# Side-chain replacements in a minibinder against a MerR family regulator

A surface that mixes hydrocarbon, charge and exposed backbone poses a chemical problem: a binder must cover the greasy parts while compensating polar groups for the water they lose. The target here, a MerR family transcriptional regulator from Actinomycetes, presented such a surface across loops and helices.

Target sequence: MTVLPFDLHHDLITVAQAAELAGVTDDVIRQWKRRGHLEPAGTDDDGRPMFTGIAVLRAEAKTRKGARRYPTPAPTERDHLTNSA

Starting minibinder, 94 residues: SLLEEELRRRVEAAARRLPRPKPREEIDRFVRNFLEAIRIGPDSPDYERAVENIDSGFMAEIFRAMGVSNEEIVELAERPPGARVRRFLEILAQ

Here is the predicted structure of the unmutated complex.
Amino acid sequence: MTVLPFDLHHDLITVAQAAELAGVTDDVIRQWKRRGHLEPAGTDDDGRPMFTGIAVLRAEAKTRKGARRYPTPAPTERDHLTNSA
Amino acid sequence: SLLEEELRRRVEAAARRLPRPKPREEIDRFVRNFLEAIRIGPDSPDYERAVENIDSGFMAEIFRAMGVSNEEIVELAERPPGARVRRFLEILAQ
């Protein structure tokens, strides 16, 4: 268990940690990266992308404010989870 | 002492709303570091460092559990360090 402070600007976090921080799913984090809303700040030892917490929160704020012309039903991630069971 | 008790109570209540439980040590460290920043105070040359010891990732999660938008959390993180401490205190006073 790490006791070091988590700093939004300087520490790198994984996709899973980013999802918890922003209040979204891992798939949404991956979607933001793919669409250019979220730039990784580094990689872990396995080459997986890592992000700063501040970049993750900026991505959430931007995509929620950037109207997509839809109401927000957003059931598609649930369909994909049901499929993978 | 009253501030410590209220701070701890509010942080524990907010942390229970999070999807993953927080270790008691993480809550304890946040409370101690927050109180130390309050003790040092914004007029001290040590204030910026004291606020930087507060875990900003944990603080952001607690802010969100208290109903603060991620947009406001980002704005607070981009201001001088005292802004997020003052905002947190304002929420506690509600």

Nothing was measured; all structures and outcomes were computed predictions. The starting design could not be placed reliably on the target. Each mutant was made from, and compared with, the current lead, meaning the best design up to that point.

## P23D/E78Q

P23D/E78Q was predicted to be an affinity-reducing change. It put an acid in place of a loop proline and removed a charge from helix 5. Neither this mutant nor the starting design had a dependable binding mode, so contacts could not explain the result.

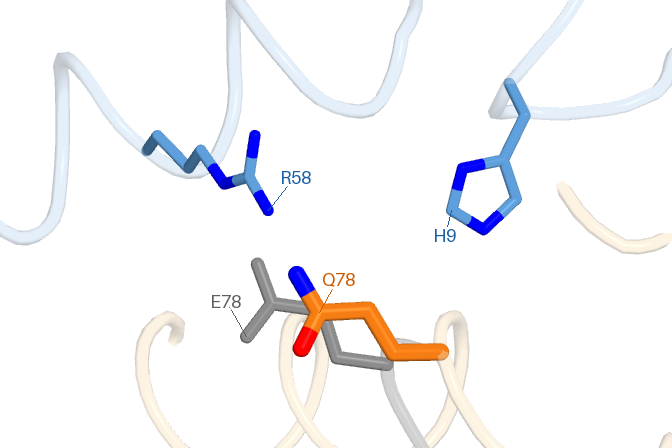
E78Q is shown near target H9 and R58, with the old side chain gray, the new one orange and target residues blue. Throughout, dashed lines are the polar contacts of just the one model drawn; the text goes by what most predictions agree on, which may be fewer bonds.

## N70S

Adding N70S was expected to make binding far tighter. The binder now took up a defined position, with S70 in helix 5 resting against target L57, E60 and A61 and hydrogen bonding to E60. The shorter serine plausibly let the helices approach while still offering a polar partner to the acid. This mutant became the current lead.

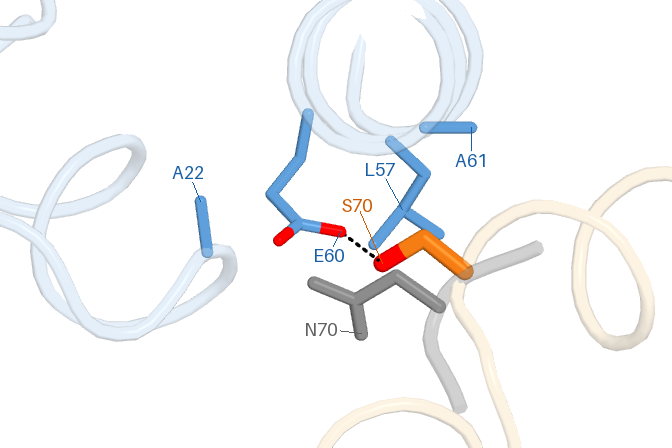
N70S is shown with target A22, L57, E60 and A61.

## G57A/E71P

For G57A/E71P, predicted binding deteriorated greatly. G57 in helix 4 had made a backbone-to-backbone hydrogen bond with target F6, whereas alanine merely leaned on that residue. In helix 5, proline exchanged a salt bridge to target K65 for contact with target A61. Binder R20 also lost its salt bridge to target E20, although binder S56 gained a bond to the F6 backbone. Either replacement could have been responsible.

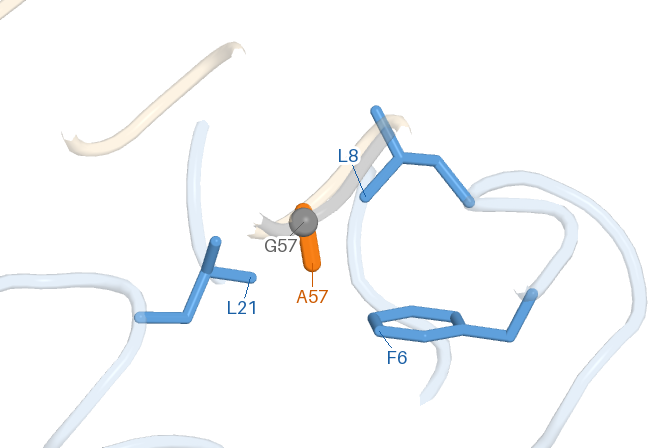
G57A is shown with target F6, L8 and L21, the old binder superimposed on the new pose.

## P23M

P23M was computed to reduce affinity. The loop proline had rested on target V3, but methionine found no lasting partner. Binder E26 and I73 also lost touch with target V3 and L57, respectively, while binder D55 gained a hydrogen bond to the target F6 backbone. Proline's rigid ring may have held the loop in a useful shape.

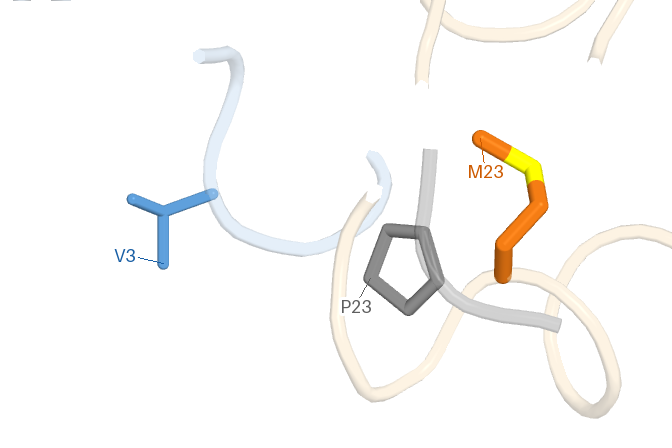
P23M is shown beside target V3.

## R29W

Introducing R29W was expected to make binding much weaker. From helix 2, arginine had contacted target P5 and hydrogen bonded to the backbone of target V3. Tryptophan lay against target L4 and P5 without that bond, and binder S56 and A60 lost interactions with target L8. The bulky ring may have disturbed how this target loop was seated.

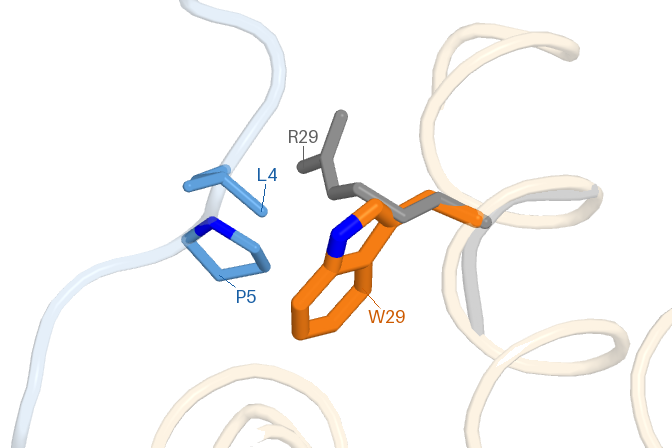
R29W is shown with target L4 and P5, the old binder superimposed on the new pose.

## E25S/V74I

With E25S/V74I, modelled binding deteriorated. Serine in helix 2 gave up a glancing contact with target T2. In helix 5, valine had met target I54, L57 and R58, while the larger isoleucine lost I54. Binder P23 and E26 also left target V3, though binder E71 gained a salt bridge to target R64. This mutant could not separate the two replacements.

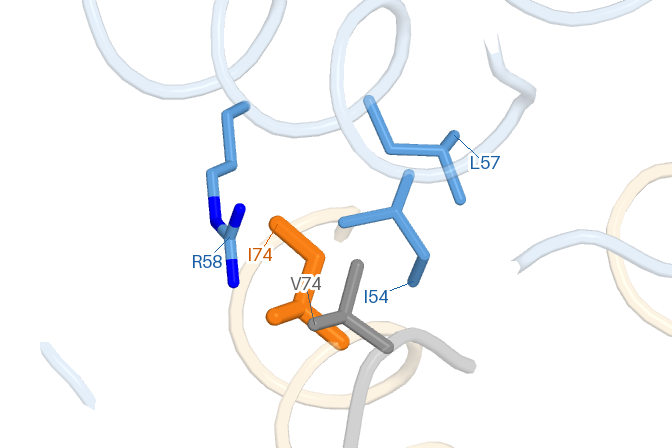
V74I is shown with target I54, L57 and R58.

## K22Y/E61L

K22Y/E61L was predicted to enhance affinity. At binder loop position 22, a salt bridge to target E20 became a hydrogen bond. In helix 4, leucine kept the contact with target L21 while removing a negative charge from beside E20. Relief of repulsion was a reasonable explanation, although tyrosine could also have contributed. Both replacements entered the current lead.

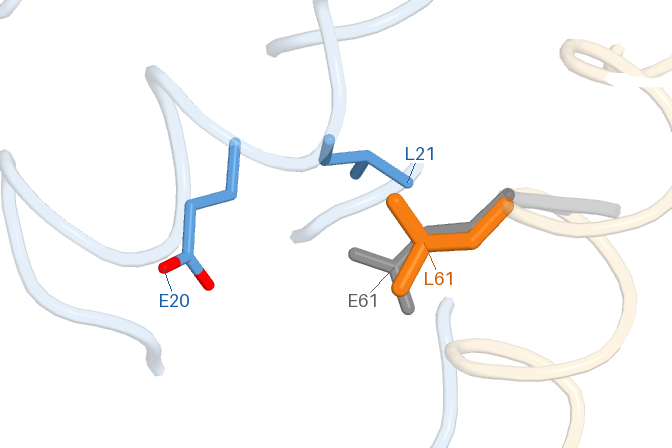
E61L is shown with target E20 and L21.

## S70E

Adding S70E was expected to weaken binding greatly. Serine's hydrogen bond to target E60 gave way to an acid facing an acid, and its contacts with target L57 and A61 disappeared. Binder R64 also lost a hydrogen bond to the target A22 backbone. Repulsion and extra length probably both hurt in this close approach.

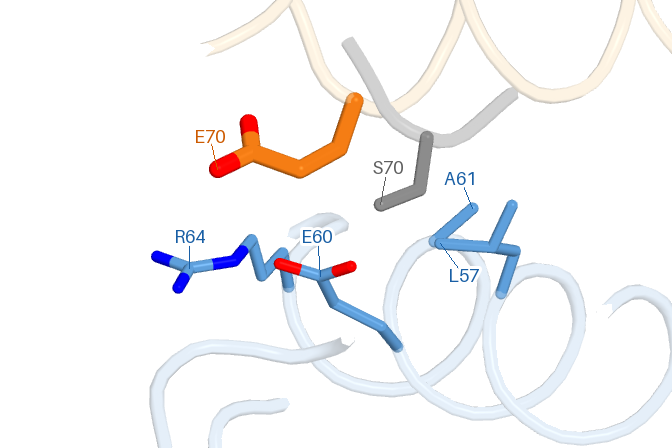
S70E is shown with target L57, E60, A61 and R64.

## A77L

For A77L, predicted binding declined. This helix 5 position kept its backbone hydrogen bond to target H9, and leucine added contacts with target L8 and I54. However, binder A60 lost its own contact with L8. The larger side chain may have displaced existing packing, offsetting the value of its extra hydrophobic surface.

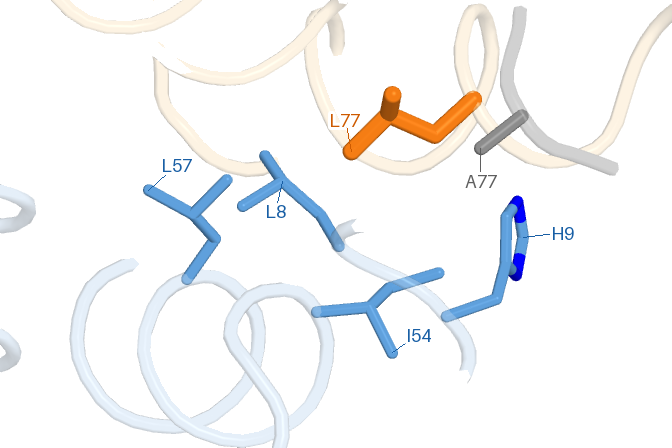
A77L is shown with target L8, H9, I54 and L57.

## E78W

E78W was computed to be roughly affinity-neutral. Glutamate in helix 5 had formed a salt bridge with target R58; tryptophan instead lay against target H9 and R58. Meanwhile, binder S70 lost contact with target A61, and binder V74 with target I54. Gains and losses apparently balanced, and the current lead kept E78.

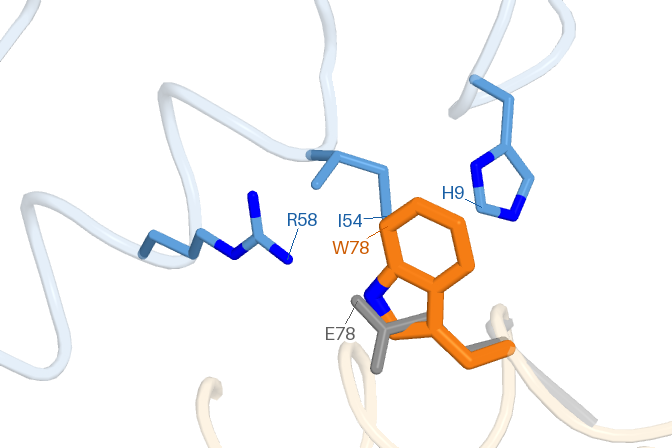
E78W is shown with target H9, I54 and R58, the old binder superimposed on the new pose.

## G57A

On its own, G57A was expected to make binding weaker. The backbone hydrogen bond to target F6 again disappeared, and alanine only grazed target L4, F6, L8 and L21. Binder A60 also parted from target L8. Where two backbones met so closely, even a methyl group seemed too much.

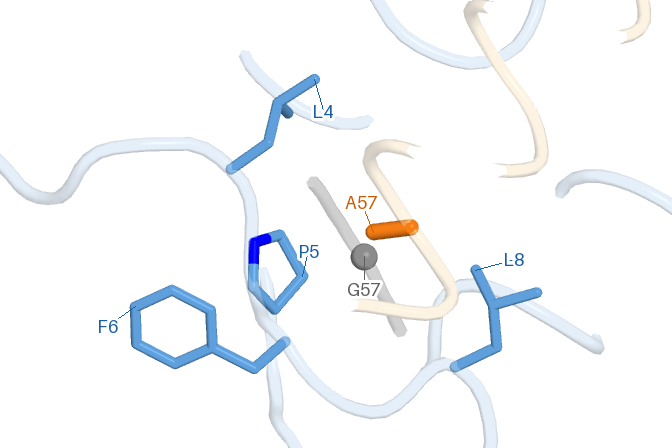
G57A is shown with target L4, P5, F6 and L8.

## E26V/M66H

For E26V/M66H, predicted binding improved. In helix 2, glutamate had brushed target V3 and L4, and valine brushed only V3. Position 66 in helix 4 had no persistent target contact before or after. Binder L61 gained contact with target E20, but these small shifts did not clearly explain the gain. Both replacements joined the current lead.

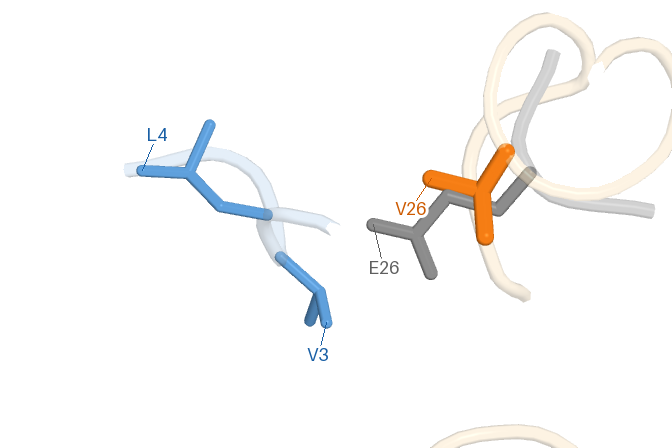
E26V is shown with target V3 and L4.

## E48D/S69T

E48D/S69T was predicted to be about affinity-neutral. Both replacements were conservative, keeping an acid in helix 3 and a hydroxyl in a loop. Neither position engaged the target consistently in either form, and the pair was not carried forward.

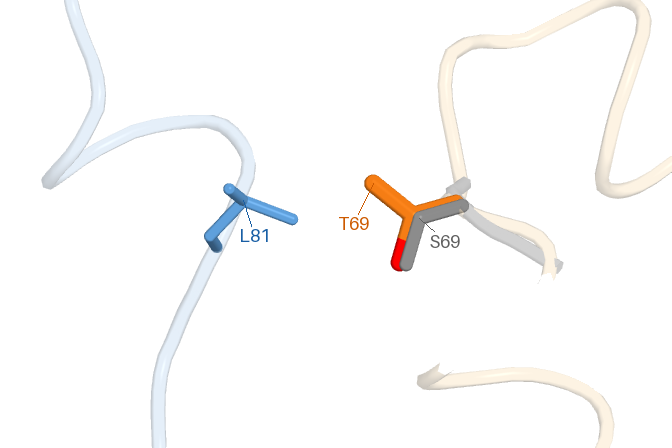
S69T is shown with target L81, the old binder superimposed on the new pose.

## L61F/V74E

Adding L61F/V74E was expected to make binding far weaker. Phenylalanine retained contact with target E20 and L21 and reached target F6, but binder Y22 lost its hydrogen bond to E20. Glutamate formed a salt bridge with target R58 while abandoning valine's contacts with target I54 and L57. Charge beside a hydrophobic patch, crowding by the ring, or both could have been responsible.

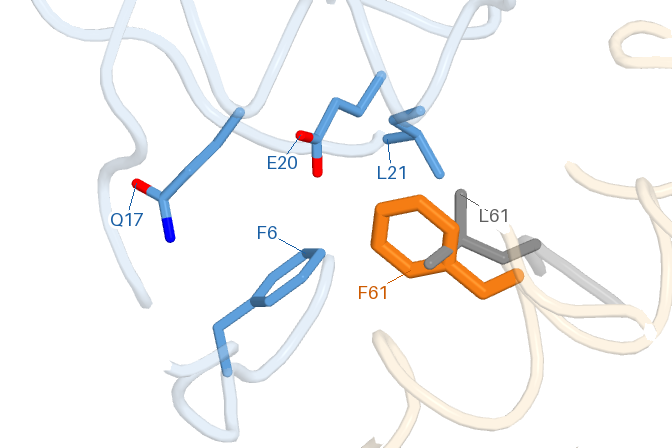
L61F is shown with target F6, Q17, E20 and L21.

## R20Y/A60F

With R20Y/A60F, modelled binding deteriorated sharply. The loop arginine had paired with target E20, and the helix 4 alanine had sat against target L8. The mutant had no reliable placement, so a lost salt bridge and an oversized ring remained only possible causes.

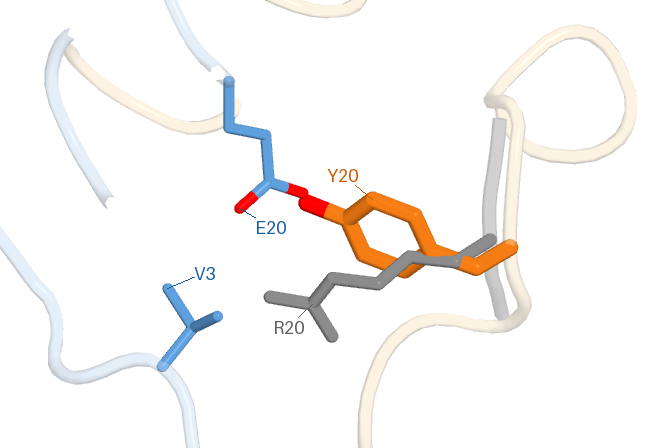
R20Y is shown with target V3 and E20, the mutant superimposed on the earlier design's pose.

## V74I

V74I alone was computed to leave affinity about the same. Isoleucine again met target L57 and R58 but not I54, while binder S56 gained a hydrogen bond to target D7. This tolerance suggested that E25S had contributed to the earlier E25S/V74I decline, although the lead had changed since then. Valine was retained.

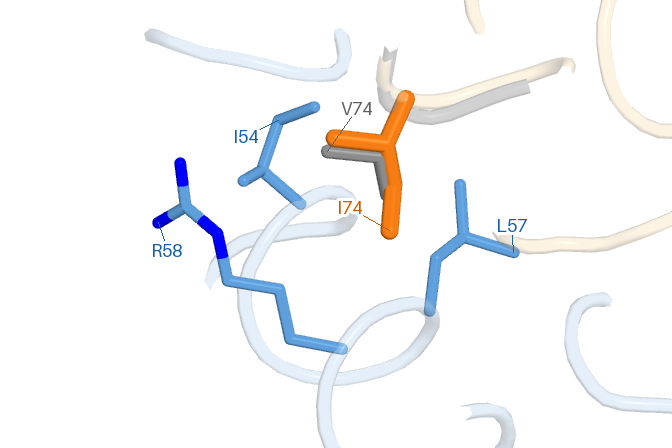
V74I is shown beside target I54, L57 and R58.

## S70G/E78M

Introducing S70G/E78M was expected to make binding much weaker. Glycine lacked the hydroxyl that had bonded to target E60 and only skimmed target L57 and E60. Methionine lost the salt bridge to target R58, making faint contact with it and target H9. Helix 5 thus lost polar anchors, and glycine may also have destabilized it, but neither replacement was tested alone.

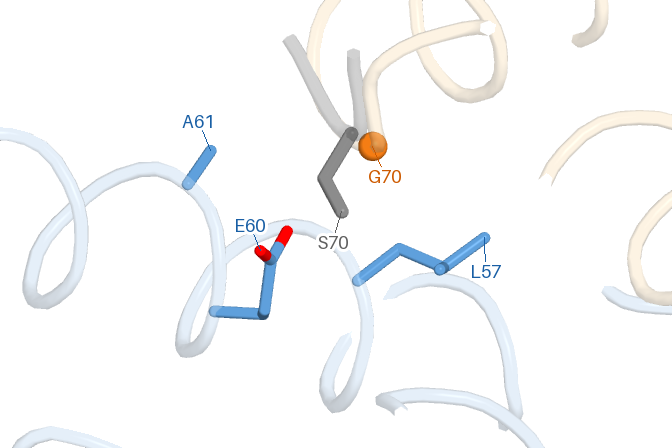
S70G is shown with target L57, E60 and A61.

## R29E/L61E

For R29E/L61E, predicted binding deteriorated greatly. Binder position 29 lost its light contact with target P5. At position 61, packing against target E20 and L21 gave way to a negative charge near E20, and binder Y22 lost its hydrogen bond there. The result fitted the repulsion inferred earlier, though R29E could have shared the cost.

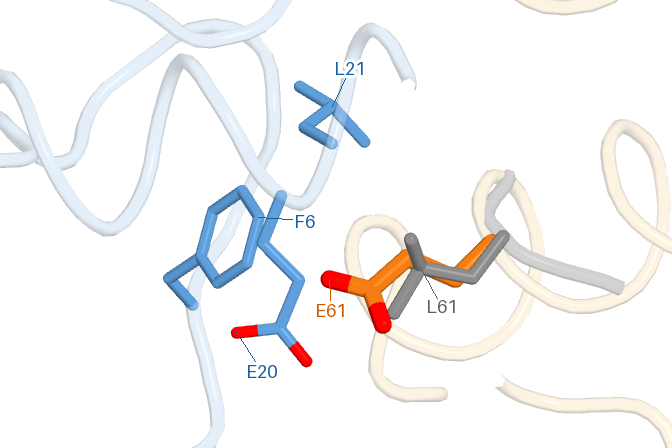
L61E is shown with target F6, E20 and L21.

## D55N/S70N

D55N/S70N was predicted to reduce affinity. At loop position 55, asparagine preserved the contact with target P5 and the hydrogen bond to the target F6 backbone. At position 70, it still bonded to target E60 and added a bond to the target A22 backbone, but lost contact with target A61. Together with N70S, this hinted that size mattered beyond hydrogen bonding, although D55N was not isolated.

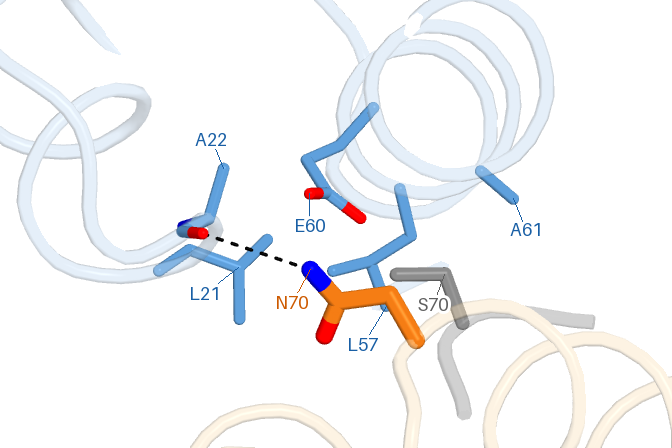
S70N is shown with target L21, A22, L57, E60 and A61.

## The design carrying K22Y/E26V/E61L/M66H/N70S

The best design overall combined N70S, K22Y/E61L and E26V/M66H. It had a confidently modelled interface and was predicted to bind far better than the start.

Final sequence: SLLEEELRRRVEAAARRLPRPYPREVIDRFVRNFLEAIRIGPDSPDYERAVENIDSGFMALIFRAHGVSSEEIVELAERPPGARVRRFLEILAQ

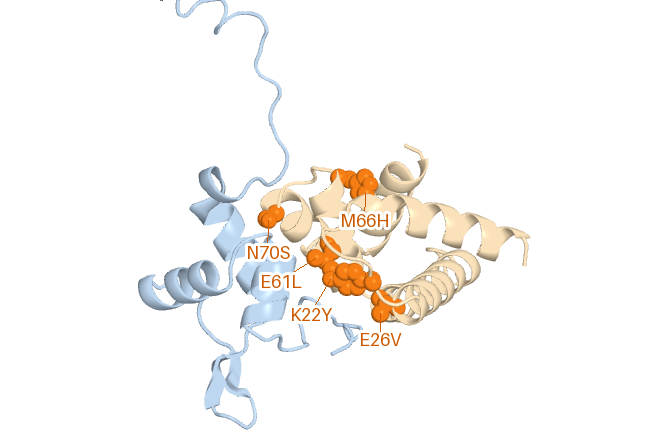
The whole final complex is shown with the target pale blue, the binder pale orange and side chains that differ from the start as orange spheres.

## What this target wants from a binder

Against the target helix bearing I54, L57, R58 and E60, the predictions favored a small hydroxyl side chain at binder position 70, the clearest single gain. Binder I73 and V74 supplied aliphatic packing, with isoleucine tolerated at 74. Binder R64 and E78 paired with target E60 and R58, respectively, although tryptophan served about equally at 78.

Along the target's N-terminal loop, they favored close backbone hydrogen bonding through binder D55, S56, G57 and A77. Glycine was preferred at 57, alanine at 77 and proline at 23, while the small binder A60 rested on target L8. Around target E20 and L21, the favored arrangement was a positive charge at binder position 20, a hydrogen-bonding tyrosine at 22 and a neutral leucine at 61, though this evidence came from paired replacements.

The predictions argued against acids facing target acids, at binder position 70 and probably 61, and against added bulk at 29, 57 and 77. Less certainly, they disfavored charge at 74 and aromatic rings at 60 and 61. Overall, they favored preserving a close, chemically matched fit over adding contacts with larger side chains.